# Nanobody variants against UPF0125 protein ENS49_17755

The target was UPF0125 protein ENS49_17755 from Betaproteobacteria bacterium.

Target sequence: MKRAPDPHLRATVVYCAHERQWIVDVDLPAGSTLRDAVVASGLPAQAPELDVAALDLGVFNRLRQPEEPVRDGDRIEIYRPLAIDPKEARRIRAEIRRRRKA

Starting nanobody, numbered sequentially: QVQLVESGGGLVQPGGSLRLSCAASGFTLSDYLMSWVRQAPGEGFEWVSSILYSGLTSDGDSAKGRFTTSRDDAKNTLYLQMSNLQPEDTGVYYCATASGVGRLSSIQSWGQGTQVTVSS

Structure prediction before any mutation:
């Protein structure tokens, strides 16, 4: 009974900055989002320039929305923030998103 | 810094219910993987459940079907609703920040704990 496995996903969260890299494997329940994986990795605590609310993420060199579901085996790449402070970075990303509607 | 204060523990009869609270200050709860962990008398620590940024939960075997973890972002407070409590659930319950679901070795910070005693 209790030996029946819960649905779990395994993903890798990667962040490369300032000639350092973090590669962290995470276990996640089915239905987890890419943002969930980043938070579960603990990287935002170690890399304070990352803003959990305003992440830019990719999987296998393709930009993905943080709200998208994780798939088992995903390699989730956190892109370096664009601006010097988080408020300016959010403003710039919002402008880019508006332009992409074309 | 990170400050976590658990409350809501107490003495309850078998089959009873309790709701534990964990008030956080100094950080935003949703930016961290929040977990409930417990320690029975004379035993090691046991992972109870975790809640993700999205609100999705992952529960350990002891919690499945009986305990519900939730978060009130406006109050920056984590909750554990426990039902159908049994003597085996007796212990000190902690809320904690962690990296990695279900991994006790990844706990970064925890509170002082709240005692839950299930006795007839």
């Amino acid at each position: 009974m209790k030996r029946a496995p819960d649905p779990h996903l395994r993903a890798t969260v990667v962040y490369c900055a300032h000639e350092r890299q973090w590669i962290v494997d995470v276990d996640l329940p089915a239905g987890s989002t890419l943002r969930d994986a980043v938070v579960a990795s603990g990287l935002p605590a170690q890399a304070p320039e990352l803003d959990v609310a305003a992440l830019d993420l990719g999987v296998f060199n393709r930009l993905r929305q943080p709200e998208e579901p994780v798939r088992d085996g995903d390699r989730i790449e956190i892109y370096r923030p664009l601006a010097i402070d988080p408020k300016e970075a959010r403003r710039i990303r919002a402008e880019i998103r508006r332009r992409r509607k074309a | 810094q990170v400050q976590l204060v658990e409350s809501g523990g107490g003495l309850v009869q078998p089959g009873g219910s309790l709701r534990l609270s964990c008030a956080a200050s100094g950080f935003t709860l949703s930016d961290y993987l929040m977990s409930w962990v417990r320690q029975a008398p004379g035993e090691g620590f046991e992972w109870v459940s975790s809640i993700l940024y999205s609100g999705l939960t992952s529960d350990g075997d002891s919690a499945k079907g009986r305990f519900t973890t939730s978060r009130d972002d406006a109050k920056n407070t984590l909750y554990l609703q426990m039902s159908n409590l049994q003597p085996e659930d007796t212990g000190v319950y902690y809320c904690a920040t962690a990296s990695g679901v279900g991994r006790l070795s990844s706990i970064q910070s925890w509170g002082q704990g709240t005692q839950v005693t299930v006795s007839s």

All structures and binding effects described here were computed, and none was measured.

## Y32->L and L56->P

With the starting nanobody as the reference, Y32->L and L56->P together lowered predicted affinity. In CDR1, Y32 had rested against target A45, whereas leucine met target G42. In CDR2, L56 had covered target P29 and G31, and proline kept no lasting contact. Binder S99 gained a backbone hydrogen bond to target D27, while binder R103 approached the like-charged target R10. The lost packing and this repulsion may have outweighed the new bond, but the two changes could not be judged separately.

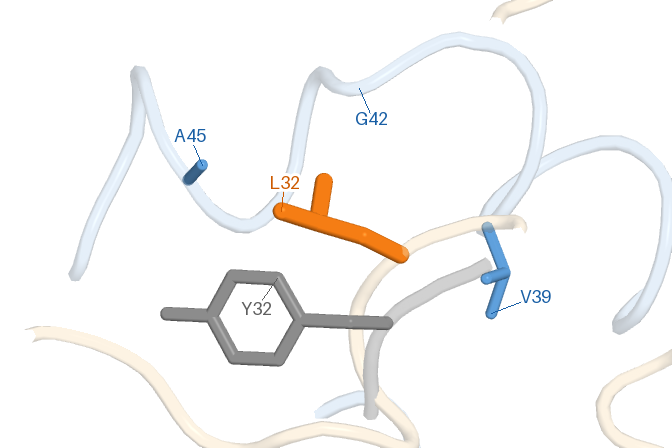
Y32->L near target V39, G42 and A45, with the old side chain gray, the new one orange and target residues blue. Here and below, any dashes link polar atoms that lie close in one sampled model; the description keeps to bonds found in a majority of the models.

## M34->I and Q108->D

Were M34->I and Q108->D adopted, the target was predicted to be held far more weakly. Neither M34 in CDR1 nor Q108 in CDR3 had consistently touched the target, and the variant could not be placed reliably. The contacts did not explain the loss, though an indirect effect on loop support was possible.

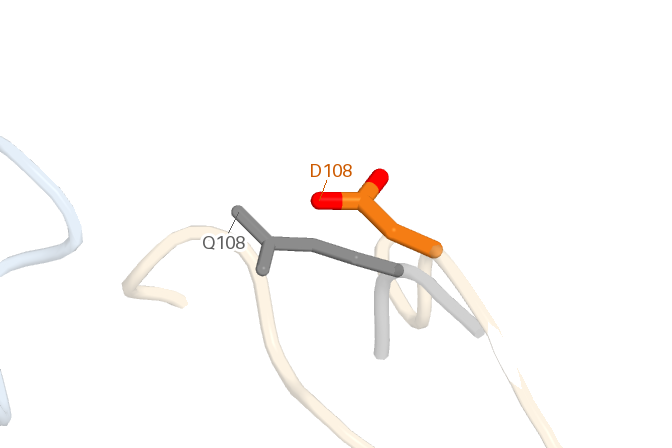
Q108->D overlaid on the reference pose, with no target residue close enough to draw.

## Y53->D

Y53->D was a heavy loser for predicted binding. In CDR2, Y53 had lain against target R35, V39 and V52, with its backbone hydrogen-bonded to target D36. No dependable binding mode emerged for the variant. Aspartate probably covered the valines poorly and brought negative charge too near target D36.

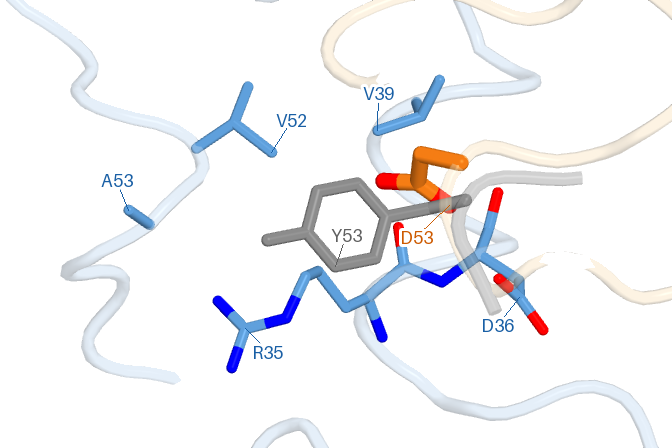
Y53->D overlaid on the reference pose, near target R35, D36, V39 and V52.

## L56->F and D59->S

The binder bearing L56->F and D59->S was predicted to stick far worse than the reference, and its placement was uncertain. Within CDR2, D59 had only grazed target D6, whereas L56 had fitted against target P29 and G31. A rigid ring may have suited that loop less well than leucine, although either change could have been responsible.

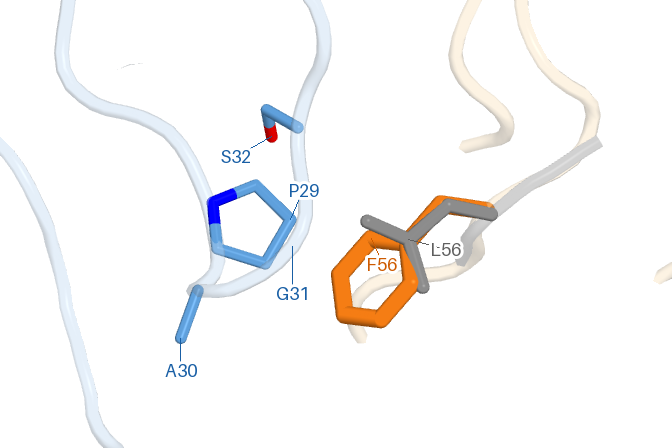
L56->F overlaid on the reference pose, beside target P29, A30, G31 and S32.

## G100->A

G100->A made for a much worse binder in the predictions. In CDR3, G100 had formed a backbone-to-backbone hydrogen bond with target A40, and the variant had no well-defined pose. Glycine permits close approach and unusual backbone angles, so even a methyl group may have obstructed this bond.

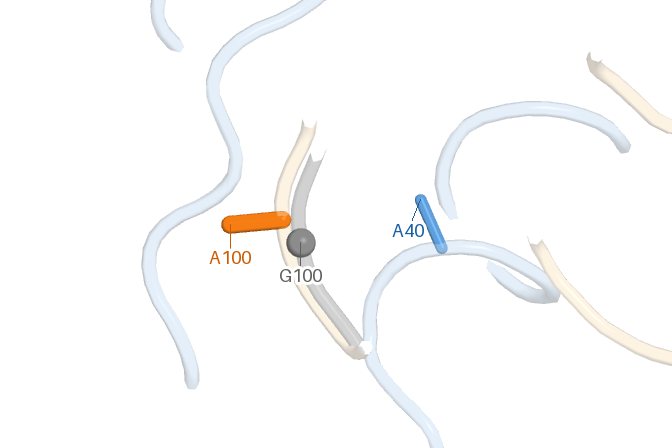
G100->A beside target A40.

## L52->N

The binder with L52->N was a far weaker predicted hit than the reference. Binder L52, in CDR2, had nestled against target P29 and D36, but the variant's position remained unresolved. Asparagine is similar in size but polar, which suggested that nonpolar contact mattered here.

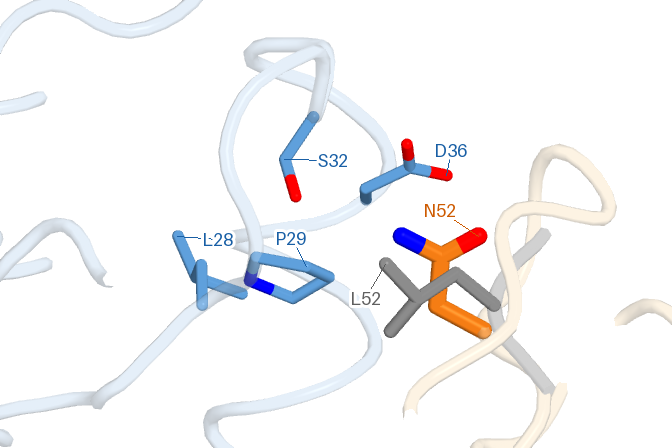
L52->N overlaid on the reference pose, near target L28, P29, S32 and D36.

## D31->W and L56->Y

Relative to the reference, D31->W and L56->Y sharply lowered predicted affinity, leaving no credible arrangement of the complex. In CDR1, D31 had touched target V52, and L56 had covered target P29 and G31. An aromatic residue at binder position 56 again accompanied a large loss, but the tryptophan's share was unknown.

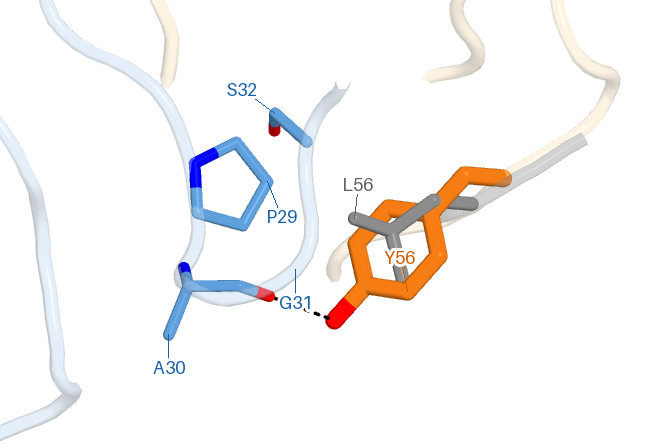
L56->Y beside target P29, A30, G31 and S32.

## Y53->W

Were Y53->W adopted, the modelled hold on the target would be much weaker. The tyrosine's fit against target R35, V39 and V52 gave way to an uncertain pose. Since both aspartate and a larger aromatic fared badly, the site appeared to depend on tyrosine's particular size and shape.

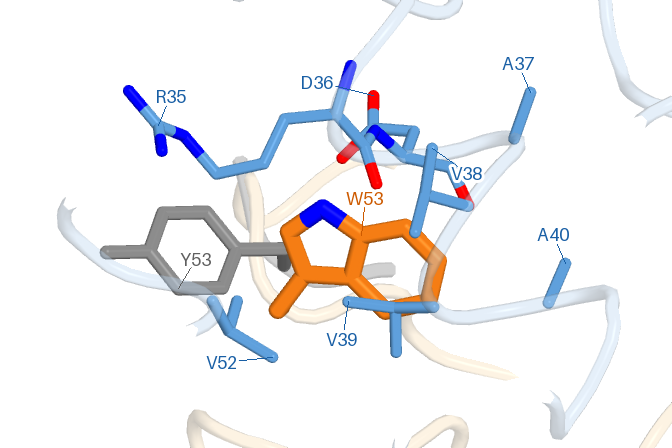
Y53->W overlaid on the reference pose, among target residues including R35, D36, V39 and V52.

## Y32->I

Y32->I was a winner for predicted binding and became the new reference. The tyrosine's contact with target A45 disappeared, and isoleucine only brushed target V39. These contacts did not account for the gain. The compact, β-branched side chain may have helped CDR1 settle against the target.

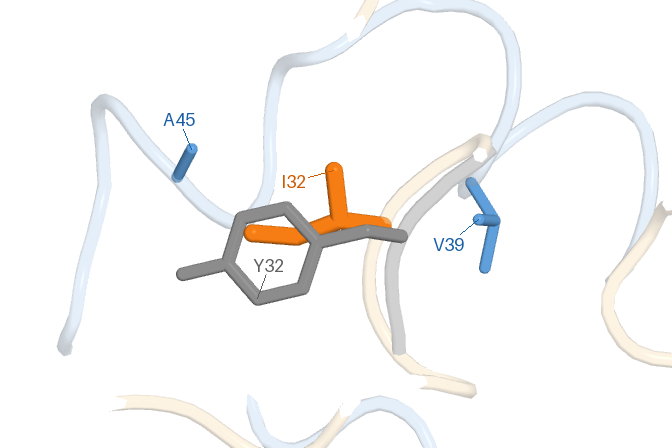
Y32->I near target V39 and A45.

## L56->N

The binder bearing L56->N was expected to stick far worse than the new reference. Asparagine hydrogen-bonded to the backbone of target A30 but gave up leucine's packing against target P29 and G31. The polar bond was apparently a poor exchange for a well-fitted nonpolar contact.

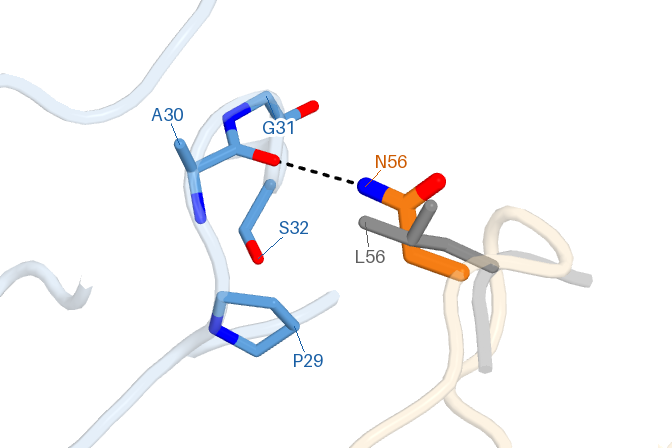
L56->N beside target P29, A30, G31 and S32.

## L52->Q and R103->W

L52->Q with R103->W made for a much worse predicted binder, with no trustworthy pose. In CDR3, R103 had made only glancing contact with target D25, while binder L52 had leaned on target P29 and D36. The loss echoed L52->N, although the tryptophan may also have contributed.

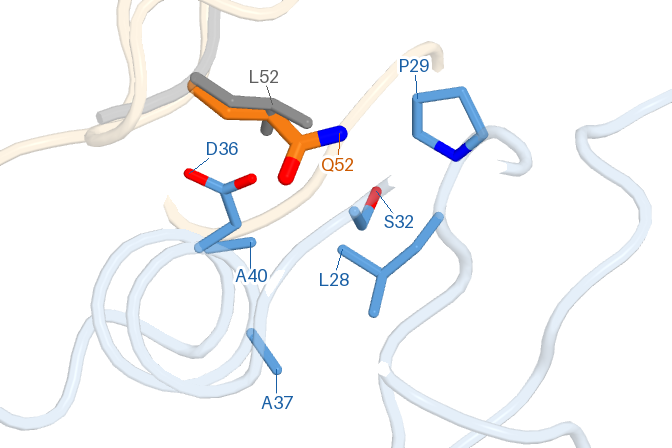
L52->Q overlaid on the reference pose, near target L28, P29, D36 and A40.

## V101->H

The binder with V101->H was a weaker predicted hit than the reference. In CDR3, V101 had skimmed target D27. Histidine instead lay against target D25, and the binder shifted on the target. The larger ring may have gained its contact at the expense of the overall fit.

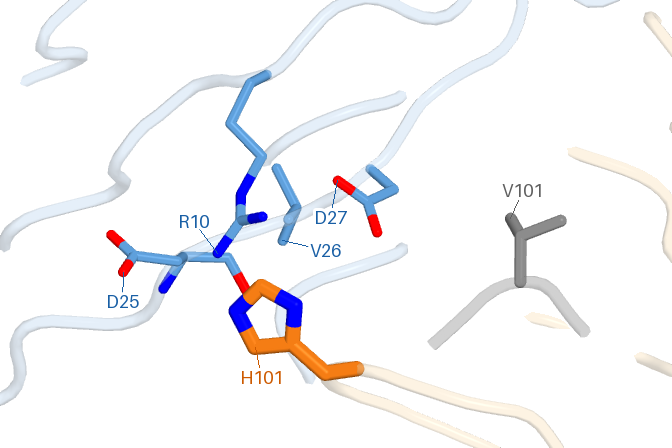
V101->H with the reference binder overlaid on the new pose, near target R10, D25, V26 and D27.

## L56->W

Against the reference, L56->W greatly lowered predicted affinity, and no reliable complex replaced the one in which leucine covered target P29 and G31. Made alone, this change showed that a large aromatic here sufficed for a predicted loss. Together with the earlier variants, it suggested a need for both leucine's shape and its nonpolar character.

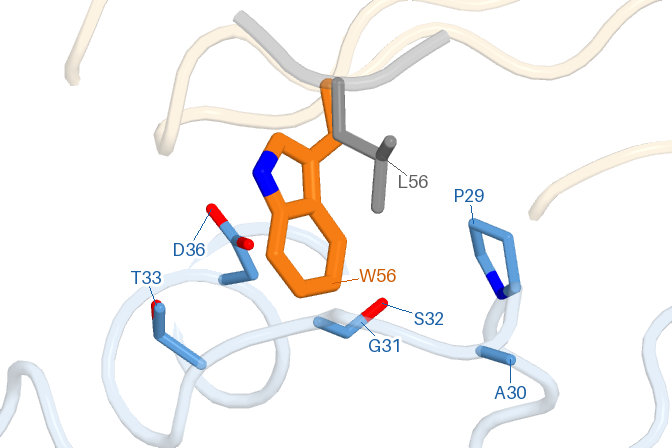
L56->W overlaid on the reference pose, near target P29, G31, S32 and D36.

## L52->R and Y53->R

Were L52->R and Y53->R adopted, the target was expected to be held far more weakly. The original pair had spanned target P29, R35, D36, V39 and V52, and the variant found no convincing placement. Arginine could in principle pair with target D36, but two long, charged side chains probably suited this largely nonpolar contact poorly.

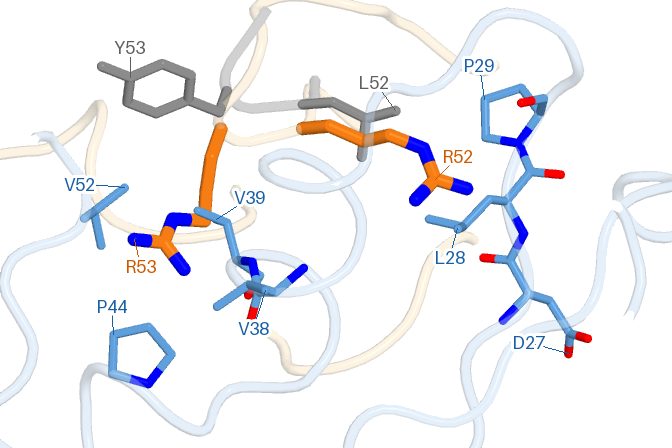
L52->R and Y53->R overlaid on the reference pose, near target residues including P29, V39 and V52.

## D31->W and S99->I

D31->W with S99->I was a winner for predicted binding, and both changes entered the reference. Where D31 had touched target V52, tryptophan spread across target D51 and V52. In CDR3, S99 had lightly touched target A40, S41 and G42, whereas isoleucine sat firmly against S41. Binder V101 also gained a backbone-to-backbone hydrogen bond with target D27 and packing against target D27 and L28.

Broader coverage and a better-seated CDR3 plausibly explained the gain, but neither change could be credited alone. The result also pointed toward L56->Y as the liability in the earlier D31->W variant.

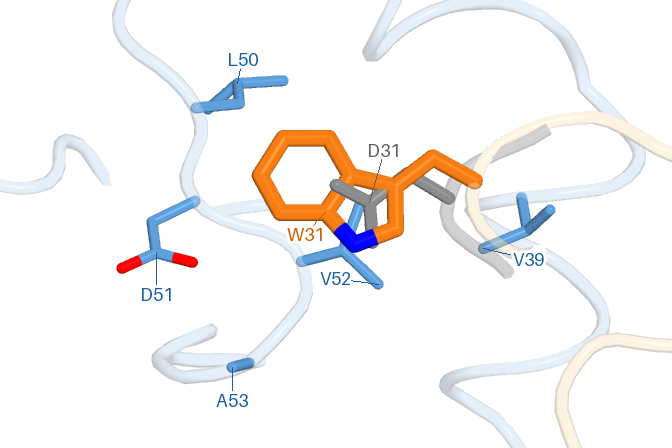
D31->W near target V39, L50, D51, V52 and A53.

## S54->N

The binder bearing S54->N was predicted to stick far worse than the updated reference. In CDR2, S54 had hydrogen-bonded to target D36 through both backbone and side chain, and the variant's binding mode was indeterminate. Asparagine can also donate hydrogen bonds, but its greater length probably disrupted this close geometry.

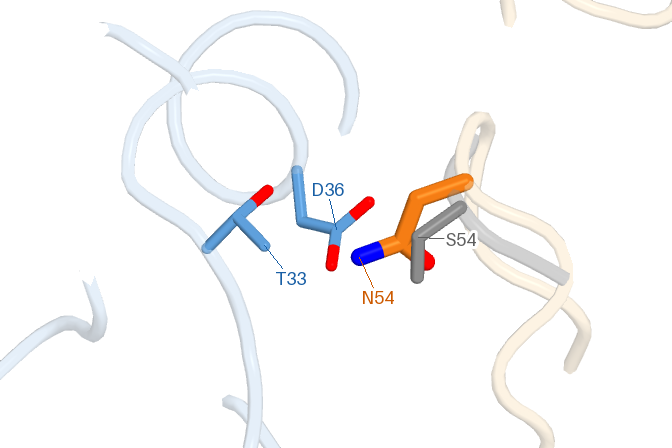
S54->N overlaid on the reference pose, near target T33 and D36.

## G100->H

G100->H made for a far worse predicted binder. Glycine had supplied the backbone hydrogen bond to target A40, and with histidine the complex was poorly defined. As with alanine, the likely cause was too little room or backbone freedom for a side chain.

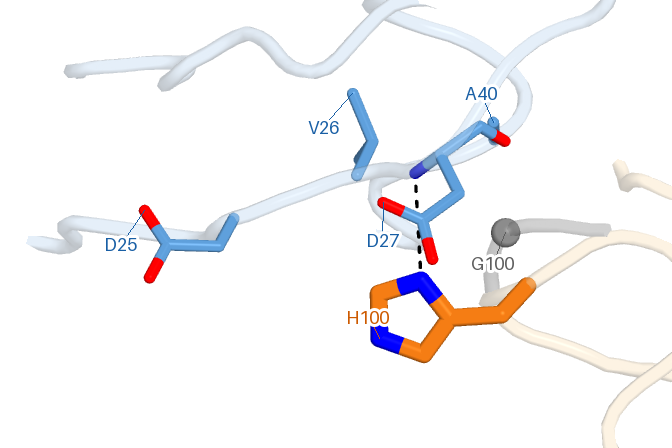
G100->H near target D25, V26, D27 and A40.

## Final design and target preferences

The best design carried D31->W, Y32->I and S99->I. It was predicted to bind far better than the starting nanobody, with a confidently modelled interface.

Final sequence: QVQLVESGGGLVQPGGSLRLSCAASGFTLSWILMSWVRQAPGEGFEWVSSILYSGLTSDGDSAKGRFTTSRDDAKNTLYLQMSNLQPEDTGVYYCATAIGVGRLSSIQSWGQGTQVTVSS

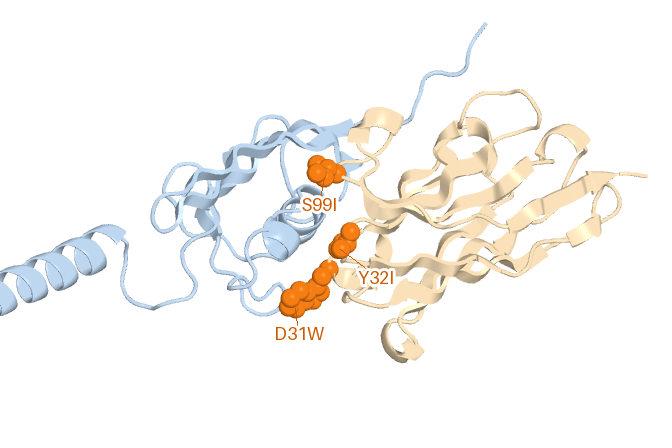
The final complex, with the target pale blue, the binder pale orange and side chains differing from the start as orange spheres.

The predictions favored an intact CDR2: leucines at binder positions 52 and 56 around target P29, tyrosine at 53 against target R35, V39 and V52, and a small serine at 54 bonded to target D36. In CDR3, they favored glycine at 100 for the backbone bond to target A40 and a compact valine at 101 along target D27 to P29. Gains came from isoleucine at binder position 32 and, jointly, tryptophan at 31 over target D51 and V52 with isoleucine at 99 against target S41.

Binder L33 and S58 added contacts with target A40 and P29, respectively. Binder D61, K64 and R103 formed salt bridges with target R3, D6 and D27, respectively, although K64 also lay near target R3 and R103 near target R10. The individual value of these contacts was untested.

The predictions disfavored polar replacements for either CDR2 leucine, a bulky aromatic at binder position 56, aspartate or tryptophan at 53, asparagine at 54, histidine at 101 and the addition of a side chain at 100.